Interviewer: The target is an SF4 helicase domain-containing protein from an unclassified Sporosarcina, possibly just one domain of it: MGKSTYLQQKTLADALGANVYLALYRNSPGDDDEGDEVADYTRLPVTFTTPARKKALMMCENSNIVTFPPKSGGYGTITHVGLRDAEVGGNLLYYAQLKRAIRSTNDKTAVEFLAGELKVSED

The starting binder is a nanobody: QVQLQESGGGLVQAGGSLRLSCVASGRTDGIAFTVWFRQAPGKERKFVAAIAGVYTDYAESVKGRFTISRDNAKNTVHLQMNSLKPEDTAVYYCHSYDQRIRRDYWGKGTQVTVSS

Structure prediction before any mutation:
Amino acid sequence: MGKSTYLQQKTLADALGANVYLALYRNSPGDDDEGDEVADYTRLPVTFTTPARKKALMMCENSNIVTFPPKSGGYGTITHVGLRDAEVGGNLLYYAQLKRAIRSTNDKTAVEFLAGELKVSED
Amino acid sequence: QVQLQESGGGLVQAGGSLRLSCVASGRTDGIAFTVWFRQAPGKERKFVAAIAGVYTDYAESVKGRFTISRDNAKNTVHLQMNSLKPEDTAVYYCHSYDQRIRRDYWGKGTQVTVSS
Repeated sequence: MGKSTYLQQKTLADALGANVYLALYRNSPGDDDEGDEVADYTRLPVTFTTPARKKALMMCENSNIVTFPPKSGGYGTITHVGLRDAEVGGNLLYYAQLKRAIRSTNDKTAVEFLAGELKVSED
Repeated sequence: QVQLQESGGGLVQAGGSLRLSCVASGRTDGIAFTVWFRQAPGKERKFVAAIAGVYTDYAESVKGRFTISRDNAKNTVHLQMNSLKPEDTAVYYCHSYDQRIRRDYWGKGTQVTVSS
């Protein structure tokens, strides 16, 4: 069964149109949401562009900068991110391995994702 | 541009309280977070507390004694310091980060001295 352009757009818009939070993981959450999420921090809100065709993929990307402040004890080694539907608890929507792990082992530096760095596609 | 000015430091006896203020002036709409650091003579600057929106975080050594808060109407971040100890003696610095232009701002610091 193929997925129509309409459904590709609808799927992204419904999942990412509102109430999306960026979560940080030290290993993959996987499809079953069983990852090692960073402890003692707060997930931050993230917004996405309207889904549009870019080359062969229906795609959107984050439209805001997301900056996690310096944290007591740091964030650890962050290998994955997840998009969740709540600040606390909730459901995992999308996840990905970072191109490069982020090492945050002290309490003096922020962890930042620039606009356009978080890309989500449907096919 | 953002300018930060700390106030509220001083001399206090152990067990006492102080309230620090960090007033931000200028273009503050890009500020993602504000952090209080402290530095004792001859030591490295250390994290005390951070605020980003409603999120707050504290060093273990100050949890339960210090409270960070923000007054949005006055562009001011406060650090309420209760049950002060001699080891809290330091210069306290306010640090804000503007994520839109990716620039750090620091205040000049305010001295807190806790006598035994």

How does it sit on the target?

Designer: The predictions give it no settled position. All structures and outcomes here are computed, not measured. Each chain is numbered sequentially rather than by an antibody scheme, and each mutant is compared with the working design, the best so far.

Interviewer: How does Tyr55→Glu, in the binder's CDR2, affect complex formation?

Designer: It is predicted to be disfavoured. An acid replaces an aromatic ring, but neither version docks reliably, so no contact explains the result.

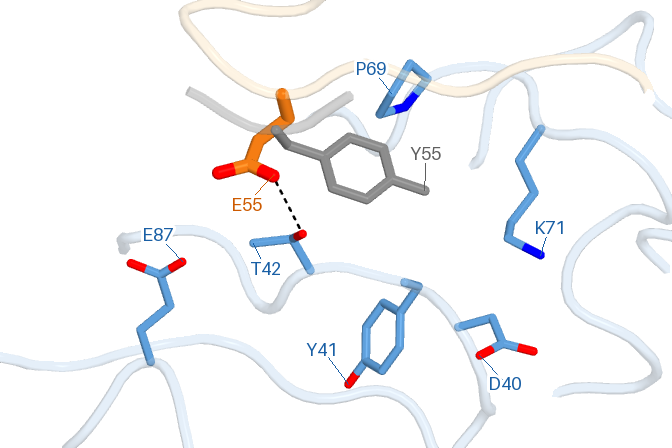
Tyr55→Glu near the target's Tyr41, Thr42, Pro69 and Lys71, with the old side chain gray, the new one orange and target residues blue. Throughout, dashed lines are the polar contacts of just the one model drawn; the text follows the consensus of the predictions, so the two can differ.

Interviewer: Does Tyr55→Asn make a weaker or a stronger binder?

Designer: Weaker, by prediction. A small neutral amide also falls short of tyrosine, and the binder's position remains uncertain.

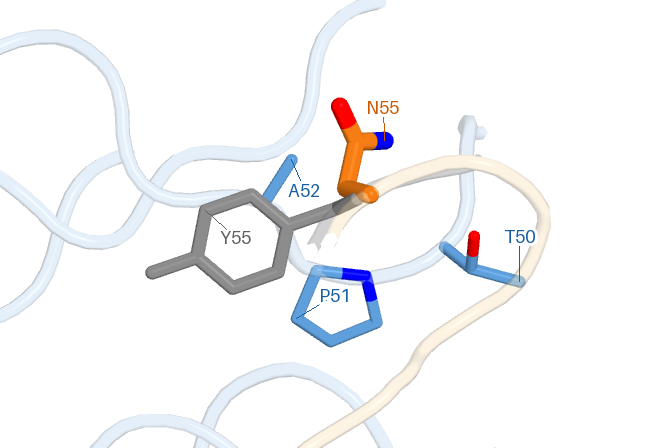
Tyr55→Asn with the target's Thr50, Pro51 and Ala52, the old binder overlaid on the new pose.

Interviewer: What does Phe33→His, in CDR1, do to affinity?

Designer: It reduces predicted affinity. The ring becomes smaller and more polar, with no dependable interface to show why that matters.

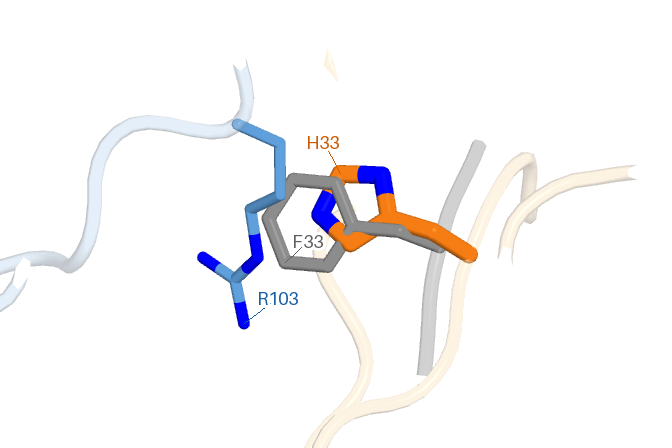
Phe33→His with the target's Arg103, the old binder overlaid on the new pose.

Interviewer: Predict complex formation for Ala32→Ser/Tyr97→Phe.

Designer: It is expected to be less favourable. CDR1 gains a hydroxyl and CDR3 loses one. The mutant remains unplaced, and the two effects cannot be separated.

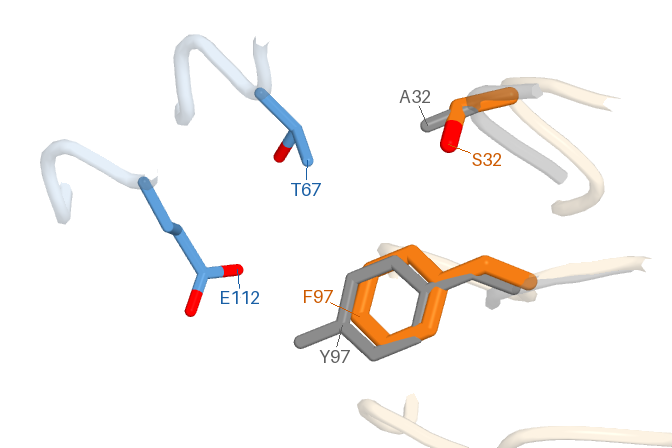
Ala32→Ser/Tyr97→Phe with the target's Thr67 and Glu112.

Interviewer: Is Phe33→Leu/Val35→Glu weaker or stronger?

Designer: It is modelled as weaker. CDR1 gives up a ring and acquires a charge, and still no clear binding mode emerges.

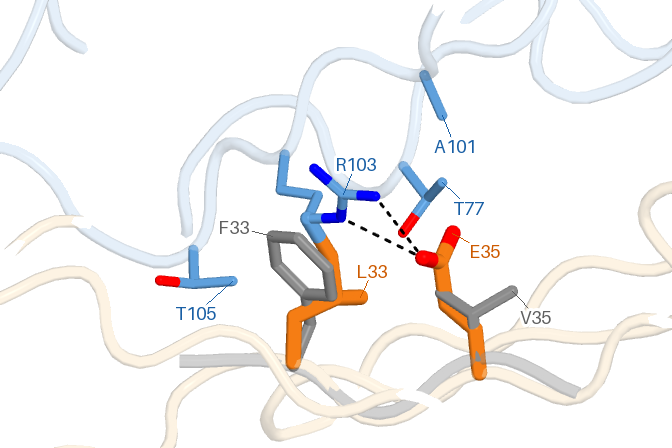
Phe33→Leu/Val35→Glu with the target's Thr77, Ala101, Arg103 and Thr105, the old binder overlaid on the new pose.

Interviewer: What happens to affinity with Phe33→Met?

Designer: Computed affinity falls. Methionine keeps the position hydrophobic and adds flexibility, but does not settle the binder anywhere.

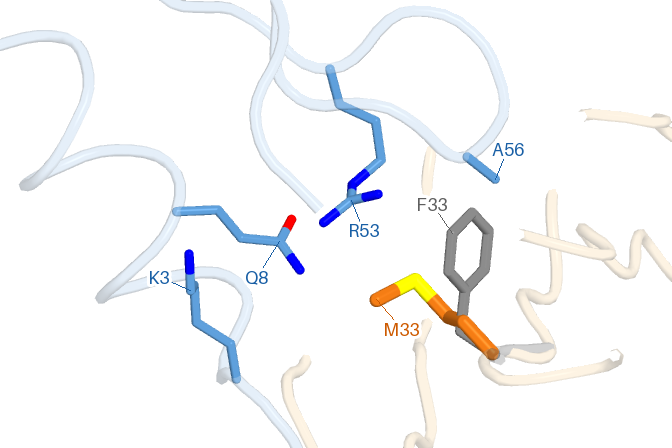
Phe33→Met with the target's Lys3, Gln8, Arg53 and Ala56, the old binder overlaid on the new pose.

Interviewer: How does complex formation respond to Tyr58→Phe/Tyr97→Ser?

Designer: The prediction disfavours it. CDR2 loses a hydroxyl and CDR3 a ring. With the docking unresolved, I cannot say which matters.

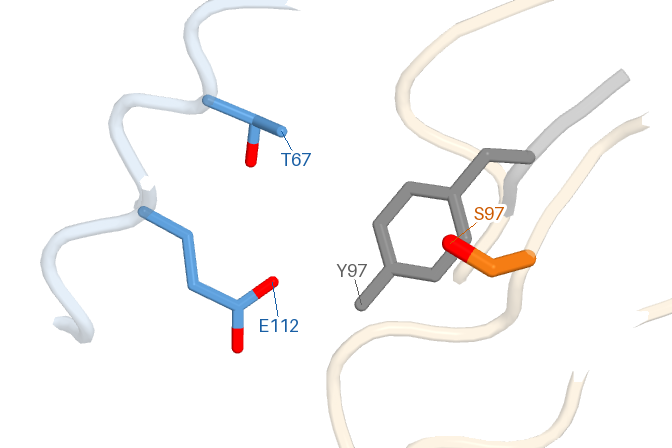
Tyr97→Ser with the target's Thr67 and Glu112.

Interviewer: Does Phe33→Leu/Tyr97→Thr weaken or strengthen binding?

Designer: It is predicted to weaken it. Both aromatic side chains become smaller, branched ones, again without trustworthy contacts to interpret. The starting sequence remains the working design.

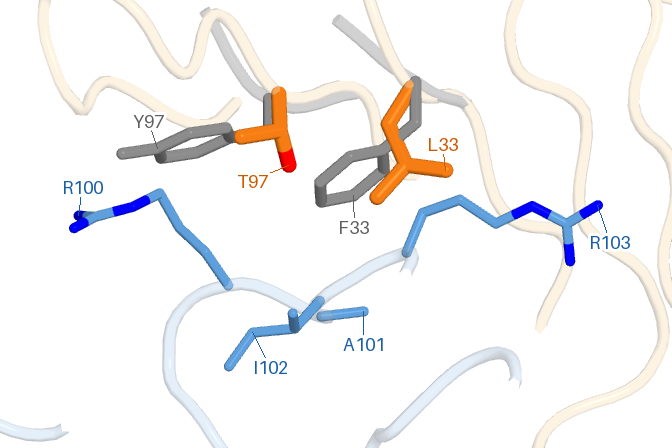
Phe33→Leu/Tyr97→Thr with the target's Arg100, Ala101, Ile102 and Arg103, the old binder overlaid on the new pose.

Interviewer: What does Tyr55→Trp do to affinity?

Designer: It raises predicted affinity, and the binder now takes a defined position. Trp55 lies against the target's loop residues Tyr41, Thr42, Pro69 and Lys71. Its broad indole probably covers that patch better than tyrosine, glutamate or asparagine can, since an aromatic ring, a proline and the hydrocarbon stem of a lysine all offer nonpolar surface. This mutant becomes the working design.

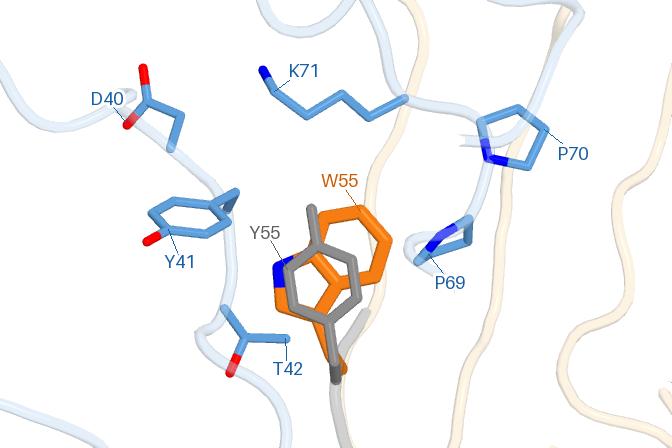
Tyr55→Trp with the target's Tyr41, Thr42, Pro69 and Lys71.

Interviewer: Predict the effect of Tyr97→Thr/Arg102→Asn, both in CDR3, on complex formation.

Designer: It is strongly disfavoured in the prediction. In the working design, Tyr97 rests on the target's strand residues Thr67 and Glu112 and hydrogen-bonds to the latter. The binder's Arg102 forms a salt bridge with that same glutamate and leans on the target's Leu114. The mutant loses its defined position, plausibly because both replacements are shorter and the positive charge is gone, though either edit could be responsible.

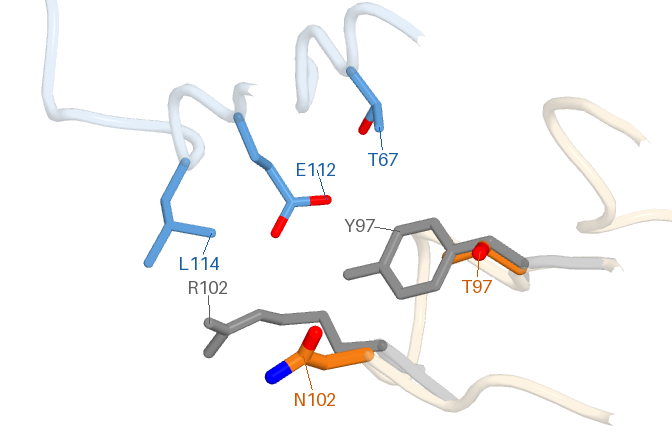
Tyr97→Thr/Arg102→Asn with the target's Thr67, Glu112 and Leu114, the mutant overlaid on the earlier pose.

Interviewer: Is the binder weaker or stronger with Ala32→His/Trp55→Leu?

Designer: Much weaker, as modelled. Ala32 only grazes the target's Thr67, whereas Trp55 covers the patch around the target's Tyr41 and Pro69. After the edits, the docking is unreliable. Leucine may be too small to replace the indole, but histidine could also crowd the interface.

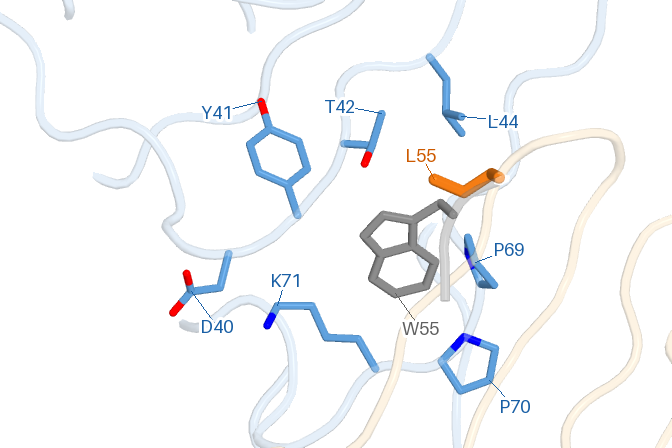
Trp55→Leu with the target's Tyr41, Thr42, Pro69 and Lys71.

Interviewer: What does Trp55→Gly alone do to affinity?

Designer: It sharply reduces predicted affinity. Glycine leaves no side chain to meet the target's Tyr41, Thr42, Pro69 and Lys71, and the binder no longer settles. This isolates position 55 and supports reading the indole as an anchor, although glycine may also loosen the loop.

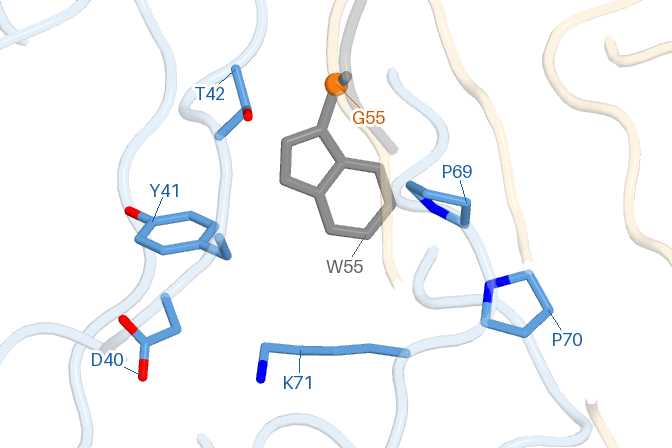
Trp55→Gly with the target's Tyr41, Thr42, Pro69 and Lys71.

Interviewer: How does Asp57→Thr, in CDR2, affect complex formation?

Designer: It is predicted to be far less favourable. Asp57 sits against the target's Lys71 and hydrogen-bonds to the backbone of its Ser72. With threonine, the binder's placement becomes uncertain. I infer that a carboxylate suits this spot, accepting a hydrogen bond beside a positive lysine in a way a neutral, branched side chain cannot match.

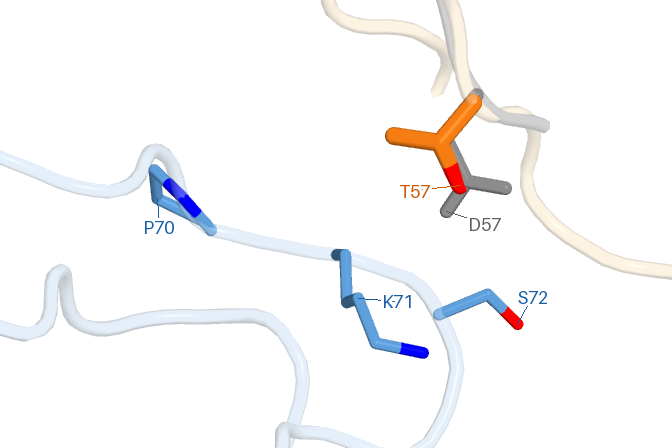
Asp57→Thr with the target's Pro70, Lys71 and Ser72.

Interviewer: Does Tyr58→His/Arg100→Ile make a weaker or a stronger binder?

Designer: Stronger, by prediction. Before and after, the binder's position 58 only brushes the target's Ser72, and its position 100 the target's Ile65, so those contacts explain little. Elsewhere, the binder's Ala32 now packs against the target's Thr67, and its framework Glu44 gains a salt bridge to the target's Lys108. That suggests a small adjustment in seating, which neither edit can claim alone. Both join Trp55 in the working design.

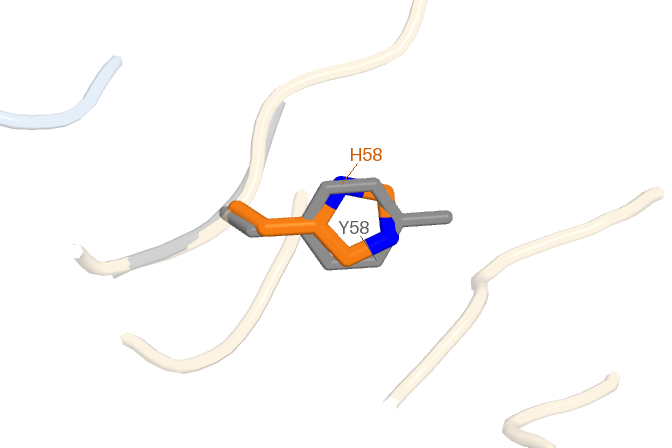
Tyr58→His, with no target residue near enough to be drawn.

Interviewer: What happens to affinity with Phe33→Trp/Asp57→Arg?

Designer: Computed affinity drops steeply. Phe33 fits against the target's Thr67, Pro69, Pro70 and Ala110, while Asp57 meets its Lys71 and Ser72. The mutant has no reliable placement. Tryptophan may overfill the first site, and arginine would bring a positive charge beside the lysine while giving up the carboxylate. Either could account for the loss.

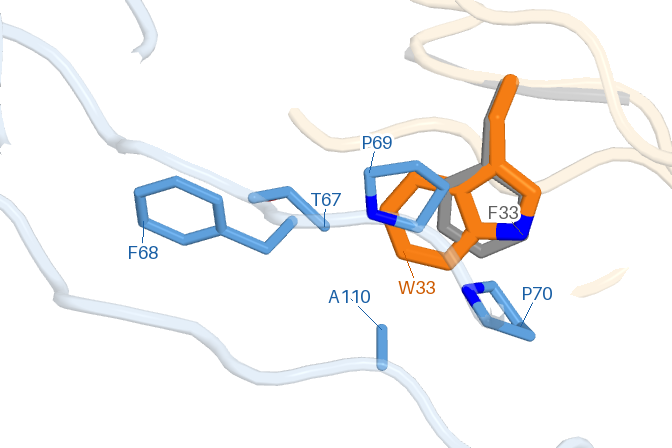
Phe33→Trp with the target's Thr67, Pro69, Pro70 and Ala110, the mutant overlaid on the earlier pose.

Interviewer: Predict the effect of Phe33→Ser on complex formation.

Designer: It is predicted to be favoured, and the edit is kept. Of the target residues that phenylalanine touches, serine retains only Pro69. The binder's Ala32, Val35 and Phe37 also lose their packing against the target's Thr67, Pro70 and Lys108, respectively. In exchange, the binder's Tyr97 reaches Pro69, and both Asp57 and the backbone of His58 gain hydrogen bonds to the target's Ser72.

A small side chain probably makes room for those neighbours to settle in. The bulkier histidine, leucine, methionine and tryptophan mutants are consistent with that, though they have different backgrounds and some carry a second edit.

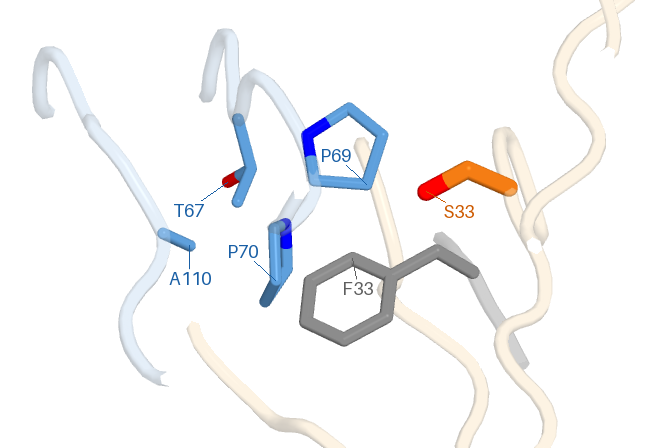
Phe33→Ser with the target's Thr67, Pro69, Pro70 and Ala110.

Interviewer: Which design comes out best overall?

Designer: The one carrying Phe33→Ser/Tyr55→Trp/Tyr58→His/Arg100→Ile: QVQLQESGGGLVQAGGSLRLSCVASGRTDGIASTVWFRQAPGKERKFVAAIAGVWTDHAESVKGRFTISRDNAKNTVHLQMNSLKPEDTAVYYCHSYDQIIRRDYWGKGTQVTVSS

It fares far better than the start in the predictions, although confidence in its interface is only moderate.

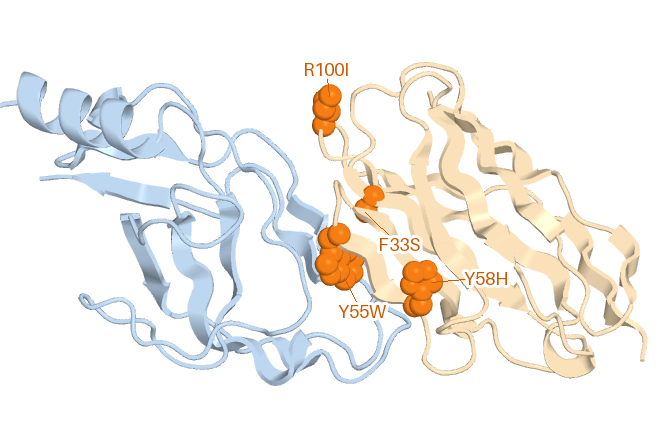
The whole final complex, with the target pale blue, the binder pale orange and side chains that differ from the start as orange spheres.

Interviewer: What does this target want from a binder?

Designer: The predictions favour a grip around the target's loop from Pro69 to Ser72. In CDR2, they favour a large aromatic at 55, with tryptophan against the target's Tyr41, Thr42 and Lys71, and aspartate at 57 to hydrogen-bond with its Ser72. In CDR1, they favour a small serine at 33 beside the target's Pro69.

In CDR3, Tyr97 spreads its ring over the target's Thr67, Pro69, Pro70 and Ala110, while Arg102 supplies a long, positive side chain for its Glu112 and Leu114. The binder's Gln99 adds a backbone-to-backbone hydrogen bond with the target's Ile65. His58 and Ile100 are favoured as a pair, for unclear reasons.

The framework also takes part, though no edit tests it. Phe37 meets the target's Pro70, Phe47 its Pro70, Lys71 and Asp107, and Glu44 its Lys108.

The predictions argue against shrinking binder position 55, giving up the acid at 57, or shortening 97 and 102 together. They also suggest avoiding bulk at 33, where a side chain that touches less of the target appears to let the rest of the binder fit better.